The target was a NIPSNAP family protein from Shouchella clausii, or possibly one domain of it. Its binding site lay where helices meet β-strands and an adjoining loop, and the binder was a nanobody. Nothing here rests on binding measurements; every structure and outcome is a prediction.

Target sequence: MPIYEVVSGQVILSKRQEFFRLHSEILLPIMKEIKIRPKLMMFTEIGWYGRFIDVYTYENLTDYESKTNILLAHPEIESYYQKIGEAVMGSIQIEIMRDLPYASDWVNNNEREN

Starting nanobody: EVQLQASGGGLVQAGGSLRLSCAASGRILPNATMAWFRQAPGKEREFVTAIAKRFGFTSYTDSVKGRFTISRDNAKNTVYLEMNSLKPEDTAVYYCATRNGFNQNRLGLEDIYDYWGQGTQVTVSS

Co-folded model of the target and the binder:
């Protein structure tokens, strides 16, 4: 039964491009190496401008622990966190979520293989 | 199921230092938040500091900034609170708390923490 890590927060708008660069050039290449799989990566188009939501999927809590511990031990990760902390407004939230019990009736959970 | 053991409290003179430890057992996930709260006699329990495992973010209440430092030993699932330049106003029972989750805007809210240690007494004499 898959689980989702949901990371959300508010970007300081004047630092928006640095936030994007840190993710695309540092974080995501590392995640690709260790096979952490992004499900959704979103930024507000209209509404509460500056808000982002990133969703990563894992097979289970053991998979989440294993891959995240590898991520946290990566030599570039400490520098990335220092820099990303300067680009956000102190609003970061991290949650672990599961599919709702009725989700399979309404959502295709196997779209990745198609 | 998480259990927390706080230790390291004691009696110290104003200007002195103490180091508190909070050892956690059970499943601490990488998205966890570890926090310290304190309760002085006759007062409500208040937020002191927190550290997020995933991002390494630290947060401090204004009255301890520059004097207290929170740190974490990930291998031992232990959080430390280094308290320097102690004042009589720092006298309290210090509690550690944790949650598997992180919300930077709600760190000071007691209700978000699922597990609490028994506390350790810090007494600062003038």
């Amino acid at each position: 039964m898959p689980i989702y890590e949901v990371v959300s927060g508010q970007v300081i708008l004047s630092k928006r491009q640095e936030f994007f660069r840190l993710h695309s050039e540092i974080l995501l290449p590392i995640m690709k190496e260790i096979k952490i799989r992004p499900k959704l990566m979103m930024f507000t188009e209209i509404g509460w401008y500056g808000r982002f939501i990133d969703v990563y999927t894992y097979e289970n809590l053991t998979d989440y622990e294993s891959k995240t511990n590898i991520l946290l031990a990566h030599p570039e990760i400490e520098s990335y966190y220092q820099k990303i902390g300067e680009a956000v407004m102190g609003s970061i939230q991290i949650e672990i979520m599961r599919d709702l019990p009725y989700a399979s009736d309404w959502v295709n959970n196997n779209e990745r293989e198609n | 199921e998480v259990q927390l053991q706080a230790s390291g409290g004691g009696l110290v003179q104003a200007g002195g230092s103490l180091r508190l430890s909070c050892a956690a057992s059970g499943r601490i996930l990488p998205n966890a938040t570890m926090a310290w709260f304190r309760q002085a006699p006759g007062k409500e329990r208040e937020f002191v500091t927190a550290i997020a495992k995933r991002f390494g973010f630290t947060s401090y209440t204004d009255s301890v900034k520059g004097r207290f430092t929170i740190s974490r030993d990930n291998a031992k699932n232990t959080v430390y609170l280094e308290m320097n330049s102690l004042k009589p106003e720092d006298t309290a029972v210090y509690y550690c708390a944790t949650r598997n989750g992180f919300n930077q805007n709600r760190l000071g809210l007691e209700d978000i923490y699922d597990y609490w240690g028994q506390g350790t007494q810090v007494t600062v004499s003038s």

Residues are numbered sequentially along each chain, not by an antibody scheme. The nanobody's CDR1 lay mainly along the target helix bearing Tyr64, CDR2 reached Glu5 and Tyr81, and CDR3 ran beside the target segment from Gly90 to Ile94. Each candidate was made from, and compared with, the best design so far, called the template.

The first candidate was R27Y/F102K/N103Y. Binder Arg27 had touched target Leu61, hydrogen-bonded to Thr62 and formed a salt bridge with Glu65. In CDR3, Phe102 lay against target Ile92 and Ile94, and Asn103 hydrogen-bonded to Gln93. The predicted effect on binding was detrimental. No reliable pose emerged, but tyrosine cannot form a salt bridge, and a charged lysine probably suited the isoleucines poorly.

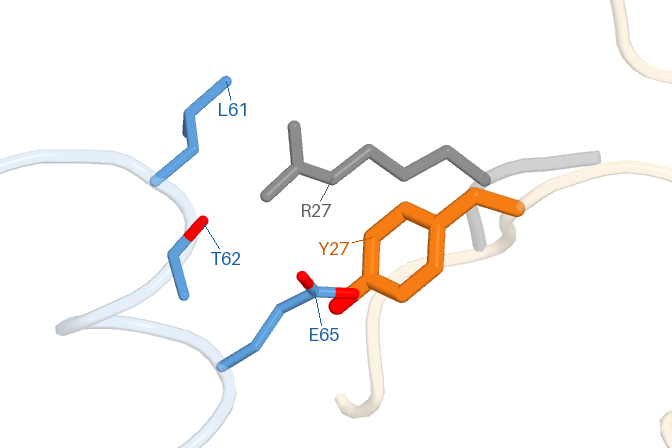
R27Y laid onto the template's pose near target Leu61, Thr62 and Glu65, with the old side chain gray, the new one orange and target residues blue. The close-ups each come from a single predicted structure, whose polar contacts are dashed; the text goes by what most predictions agree on, which may be fewer bonds.

F55W/F57T/F102G changed three binder phenylalanines. Phe55 had contacted target Val7, Tyr81, Ile92 and Ile94, Phe57 had covered Gly85 and Ile92, and Phe102 rested on the same isoleucines as Phe55. The edits seemed to hurt modelled binding, and the nanobody could not be placed with confidence. Threonine and glycine presumably left hydrophobic surface uncovered, which a larger ring at 55 did not make up for.

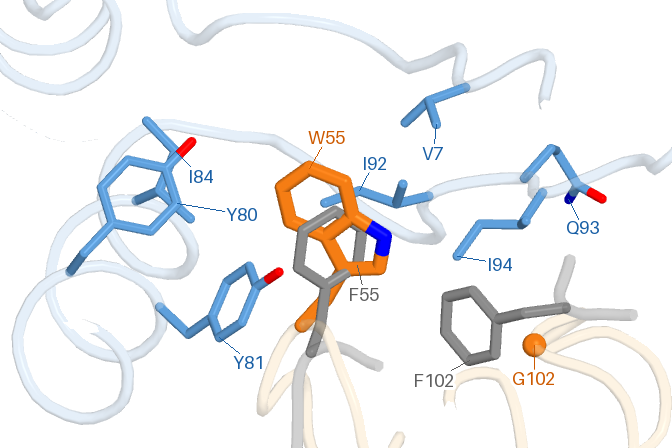
F55W and F102G near target Val7, Tyr81, Ile92 and Ile94.

Next came K53I/R54L. Binder Lys53 only grazed target Asn69 and Leu72, whereas Arg54 formed a salt bridge with Glu5, hydrogen-bonded to Tyr81 and touched Ile94. In silico, the pair lowered affinity for the target. The pose was uncertain, but leucine offers neither charge nor side-chain hydrogen bonds, so it may have left target Glu5 without a partner.

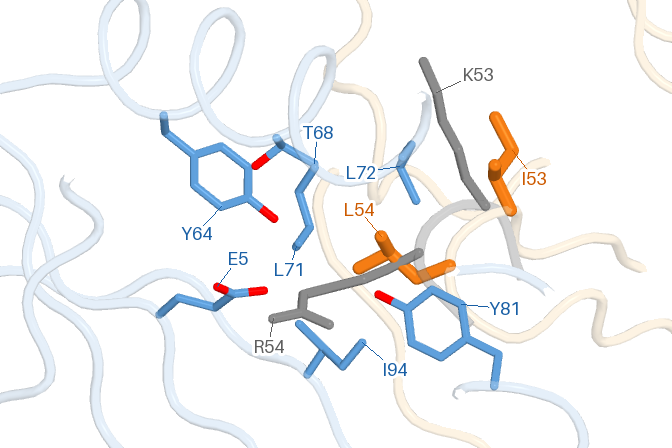
R54L and K53I near target Glu5, Leu72, Tyr81 and Ile94.

In Q104T/N105D, both edits fell in CDR3. Binder Gln104 had lain along target Gly90, Ser91 and Ile92, hydrogen-bonding to the backbone of the latter two, while Asn105 only brushed Gly90 and Ser91. When these edits entered the template, predicted binding weakened, with no dependable pose. Threonine, short and branched, may have been unable to reach the backbone as glutamine did.

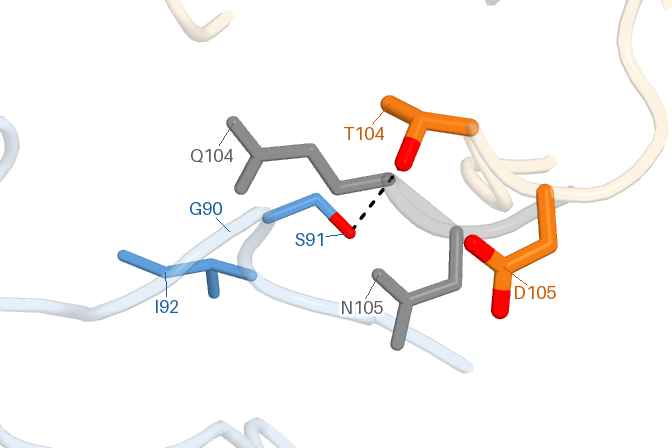
Q104T and N105D beside target Gly90, Ser91 and Ile92.

N31S/R54K/N105D touched all three CDRs. Binder Asn31 had made a backbone hydrogen bond with target Tyr64 and contacted Ile94 and Ile96; Arg54 engaged Glu5 and Tyr81, and Asn105 sat at the edge of the site. Against the template, this candidate was predicted to win by a wide margin, and it became the new template.

Binder Ser31 now rested on target Tyr64 and Ile94. Lys54 kept the Glu5 salt bridge and, although it gave up the hydrogen bonds to Tyr81, packed among Thr68, Leu72, Tyr81 and Ile94. Its slim chain may have fitted there better than arginine's broad guanidinium group. Asp105 gained a hydrogen bond to target Ser91. No edit could be credited alone, and N105D had also been part of the preceding, unfavorable candidate.

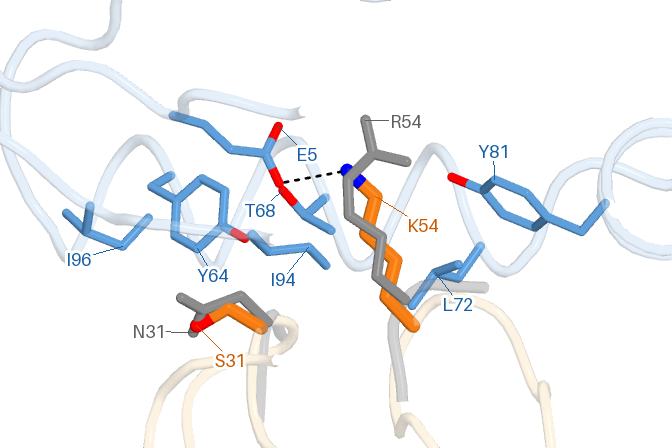
R54K and N31S among target Glu5, Tyr64, Thr68, Leu72, Tyr81 and Ile94.

The next candidate was S31T/K54R/R106L. Binder Ser31 sat against target Tyr64 and Ile94, Lys54 paired with Glu5, and Arg106 had no lasting contact. This variant's computed binding was far weaker than the template's, and no trustworthy pose was found. Both threonine and arginine added bulk near target Ile94, so crowding was a possible cause.

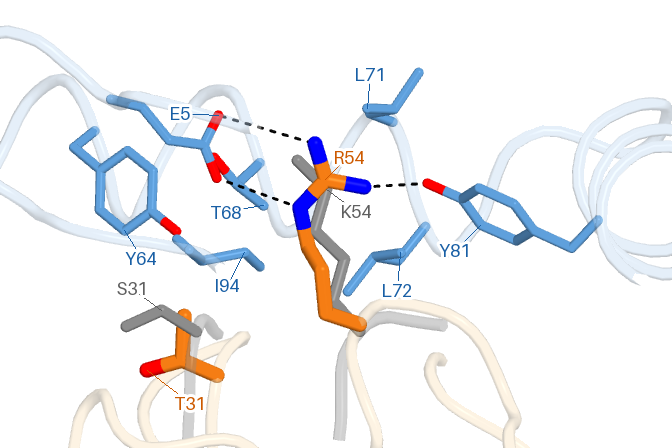
K54R and S31T near target Glu5, Tyr64, Tyr81 and Ile94.

K54R/Q104R placed arginines where binder Lys54 had met target Glu5 and Gln104 had followed the Gly90 to Ile92 loop. The predicted effect was strongly detrimental, and the binding mode was unresolved. Arginine preserved the charge at 54, which suggested that the trouble lay in its shape, in the loss of the glutamine, or in both.

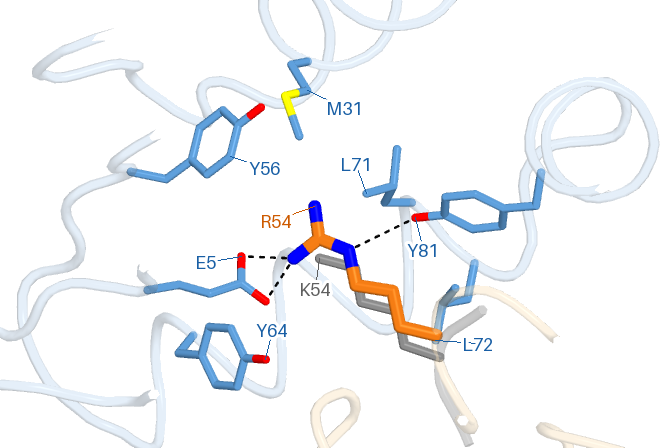
K54R near target Glu5, Tyr64, Leu72 and Tyr81.

In F57W/D111S, binder Phe57 had covered target Gly85 and Ile92, while Asp111 made no consistent contact. The edits seemed to help modelled binding greatly, and both were carried into the template. Trp57 retained the old contacts, added target Ile84 and hydrogen-bonded to the backbone of Tyr81. An indole provides a wider face than a phenyl ring, along with an NH donor, and glycine's lack of a side chain probably left room for it. A salt bridge between binder Arg72 and target Glu78 disappeared. Ser111 stayed off the target, making tryptophan the likelier contributor, although it was not tested alone.

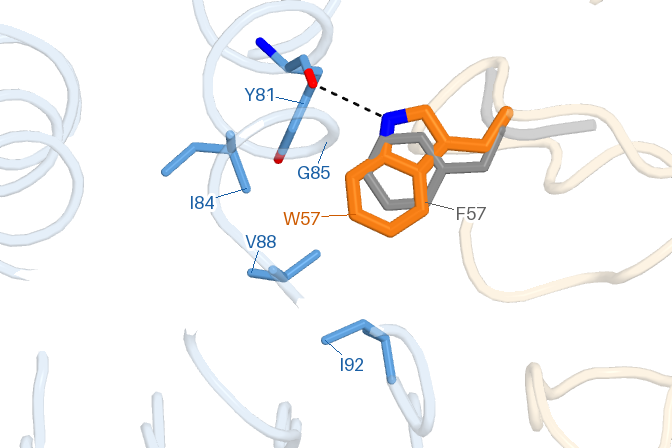
F57W with target Tyr81, Ile84, Gly85, Val88 and Ile92.

R27I/P30Y/F102Q replaced binder Arg27, the partner of target Thr62 and Glu65; Pro30, which lay on Tyr64, Glu65 and Thr68; and Phe102, which covered Ile92 and Ile94. In silico, affinity fell sharply. Tyr30 reached target Leu72 and hydrogen-bonded to Asn69, but Ile27 made no steady contact, binder Leu29 left Leu61 and Glu65, and Ser31 left Tyr64. Gln102 paired its backbone with target Ile92 instead of Ile94, while binder Asn100 and Gln104 found new hydrogen bonds to the target backbone. These gains apparently could not repay a loosened CDR1 and a shifted CDR3.

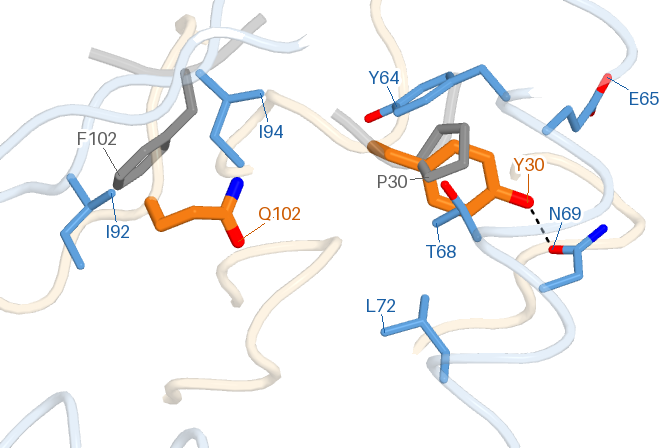
P30Y and F102Q with target Glu65, Thr68, Asn69, Leu72, Ile92 and Ile94.

S31Y/N103Q enlarged binder Ser31, next to target Tyr64 and Ile94, and lengthened Asn103, which hydrogen-bonded to Gln93. With these edits in the template, predicted binding was greatly weakened and the pose became unreliable. Tyrosine may have been too large for the space serine occupied, and the longer amide may have overshot its partner.

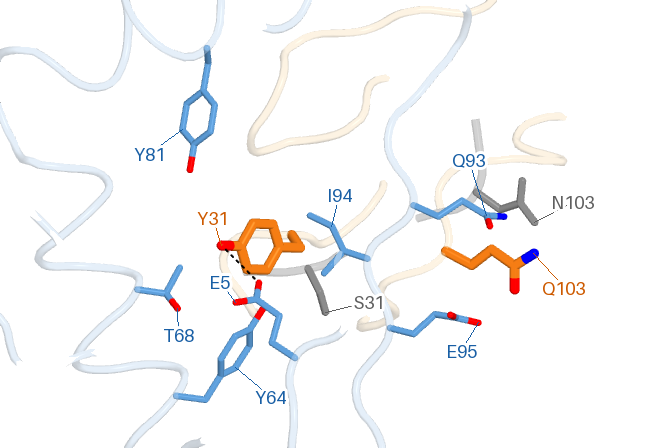
S31Y and N103Q near target Tyr64, Gln93 and Ile94.

P30S/F102I/N103W followed. Binder Pro30 had packed against the target's Tyr64 helix, Phe102 against Ile92 and Ile94, and Asn103 against Gln93. This candidate was predicted to lose heavily to the template, and it gave no credible pose. Serine may have loosened a loop that proline stiffened, while isoleucine lacked the flat ring and tryptophan the small amide of the residues they replaced.

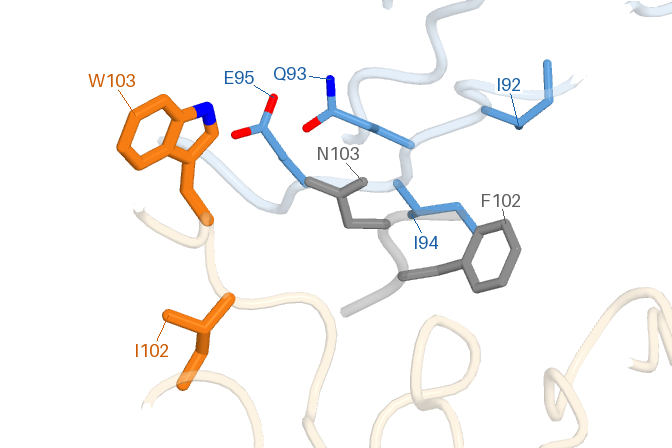
F102I and N103W laid onto the template's pose beside target Ile92, Gln93 and Ile94.

In I28W/F102V, binder Ile28 had only skimmed target Glu65, whereas Phe102 both covered the isoleucines and paired its backbone with Ile94. This variant's computed binding was weaker than the template's. Trp28 remained peripheral. Val102 kept the backbone hydrogen bond and touched target Gln93 and Ile94, but no longer reached Ile92. Binder Ser31 and Lys54 also lost contact with Ile94, and Gln104 lost its bond to the Ser91 backbone. The phenyl ring therefore seemed to support the packing around it.

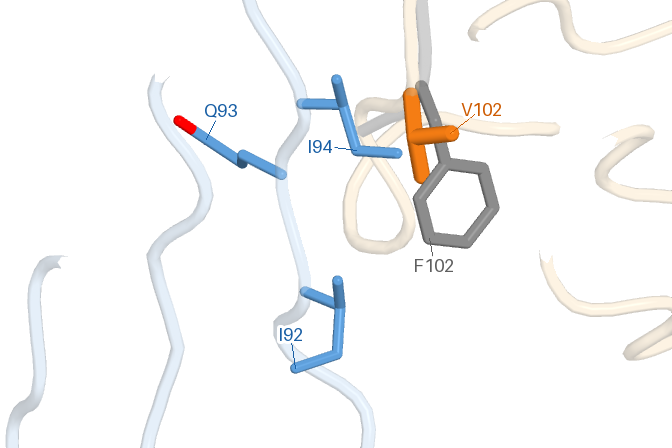
F102V beside target Ile92, Gln93 and Ile94.

S31F/K54R altered binder Ser31 and Lys54, which both bordered target Ile94, the lysine also pairing with Glu5. The predicted effect on binding was severely detrimental, with no well-defined pose. As with threonine and tyrosine, a residue larger than serine at 31 may have crowded the site, though the arginine could equally have been responsible.

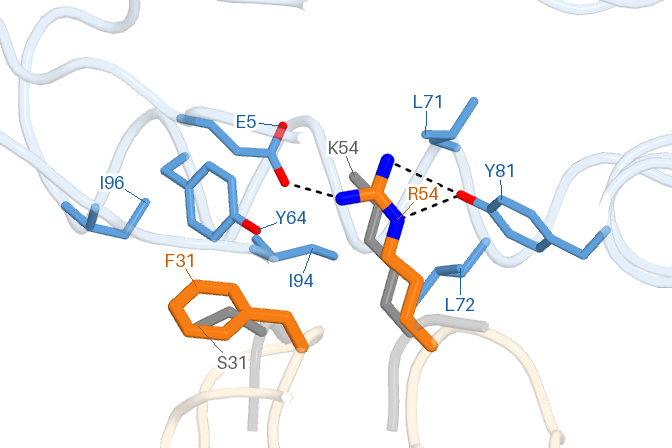
K54R and S31F near target Glu5, Tyr64, Tyr81 and Ile94.

F102Y/D105S added a hydroxyl to binder Phe102, which lay on target Ile92 and Ile94, and shortened Asp105, which hydrogen-bonded to Ser91. The pair seemed to hurt modelled binding badly, leaving the pose in doubt. The tyrosine hydroxyl may have been awkward in nonpolar surroundings, or serine may have replaced the carboxylate poorly; no contacts were available to decide.

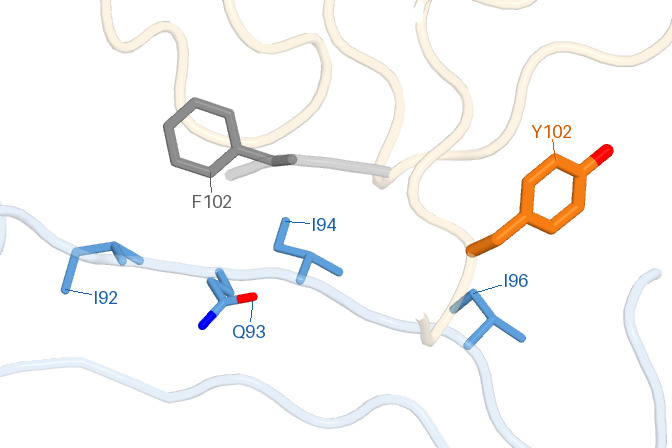
F102Y laid onto the template's pose near target Ile92, Ile94 and Ile96.

F55E/G101N/Q104I changed binder Phe55, which contacted target Tyr81, Ile92 and Ile94; Gly101, in marginal contact with Ile94; and Gln104, which bonded to the backbone of Ser91 and Ile92. In silico, affinity dropped steeply, and no convincing complex formed. Glutamate probably brought an unpaired charge to a hydrophobic patch, and isoleucine's side chain could not hydrogen-bond as glutamine's can.

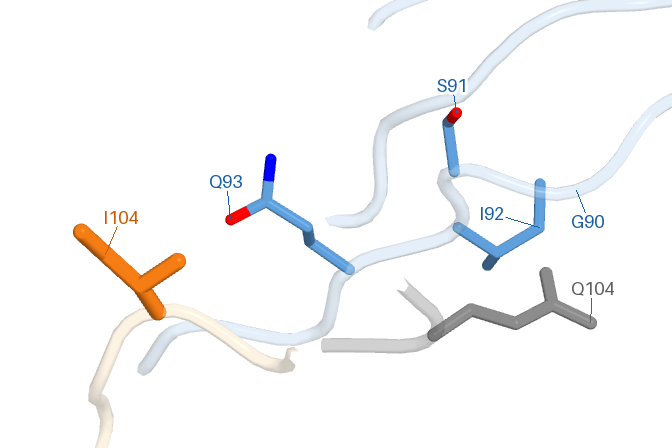
Q104I laid onto the template's pose beside target Gly90, Ser91 and Ile92.

K54R/Q104W again replaced binder Lys54, the partner of target Glu5, and Gln104, which lay along Gly90 to Ile92. Once these edits were introduced, predicted binding was much weakened. Arg54 kept the salt bridge and hydrogen-bonded to target Tyr81, but lacked lysine's packing on Thr68, Leu72 and Ile94. Trp104 touched Gly90 and Ile92 and retained the backbone pairing, yet lost glutamine's other hydrogen bonds. Thus the salt bridge and backbone pairing appeared insufficient without the surrounding fit.

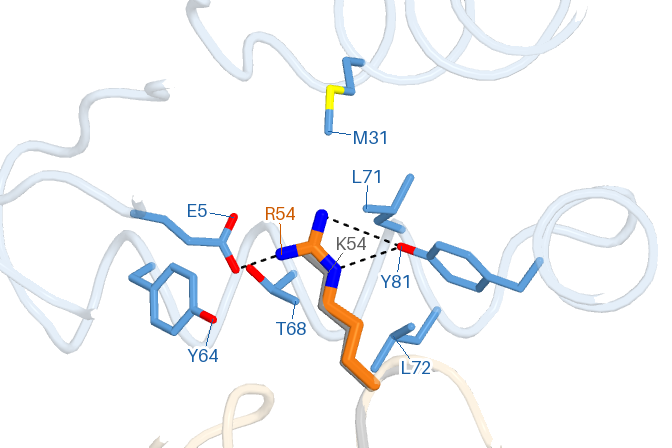
K54R with target Glu5, Thr68, Leu72 and Tyr81.

The best design overall carried N31S/R54K/F57W/N105D/D111S. It was predicted to bind far better than the starting nanobody, and its modelled interface was confident.

Final nanobody: EVQLQASGGGLVQAGGSLRLSCAASGRILPSATMAWFRQAPGKEREFVTAIAKKFGWTSYTDSVKGRFTISRDNAKNTVYLEMNSLKPEDTAVYYCATRNGFNQDRLGLESIYDYWGQGTQVTVSS

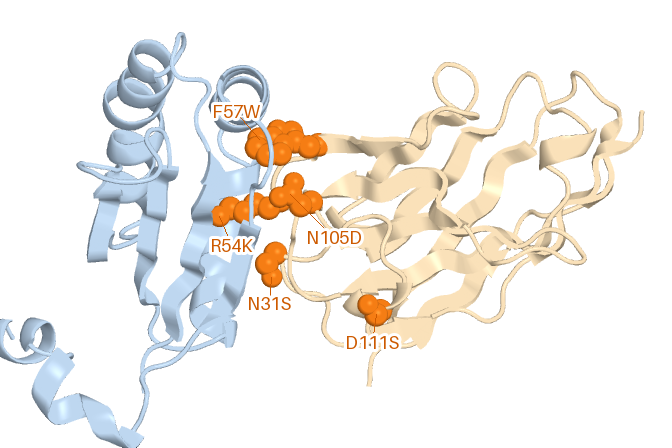
The whole final complex, with the target pale blue, the binder pale orange and side chains that differ from the start as orange spheres.

The predictions favored a binder that covered target Tyr81, Ile92 and Ile94 with aromatic rings: phenylalanine at binder positions 55 and 102, and tryptophan at 57, where it could also bond to the target backbone. They favored a slim cation, Lys54, opposite target Glu5, with a small serine nearby at 31. Along the target helix, the preferred design kept binder Arg27 for Glu65, with Leu29 and Pro30 for packing. In CDR3, it paired its backbone with target Ile92 and Ile94, set Asn103 against Gln93, and used Gln104 and Asp105 to hydrogen-bond to the Ser91 loop.

Because edits always came in groups, these preferences remain inferences. On that footing, the predictions argued against bulk at binder position 31, arginine or leucine at 54, charge on the hydrophobic patch, and any tested replacement of Phe102, Asn103 or Gln104.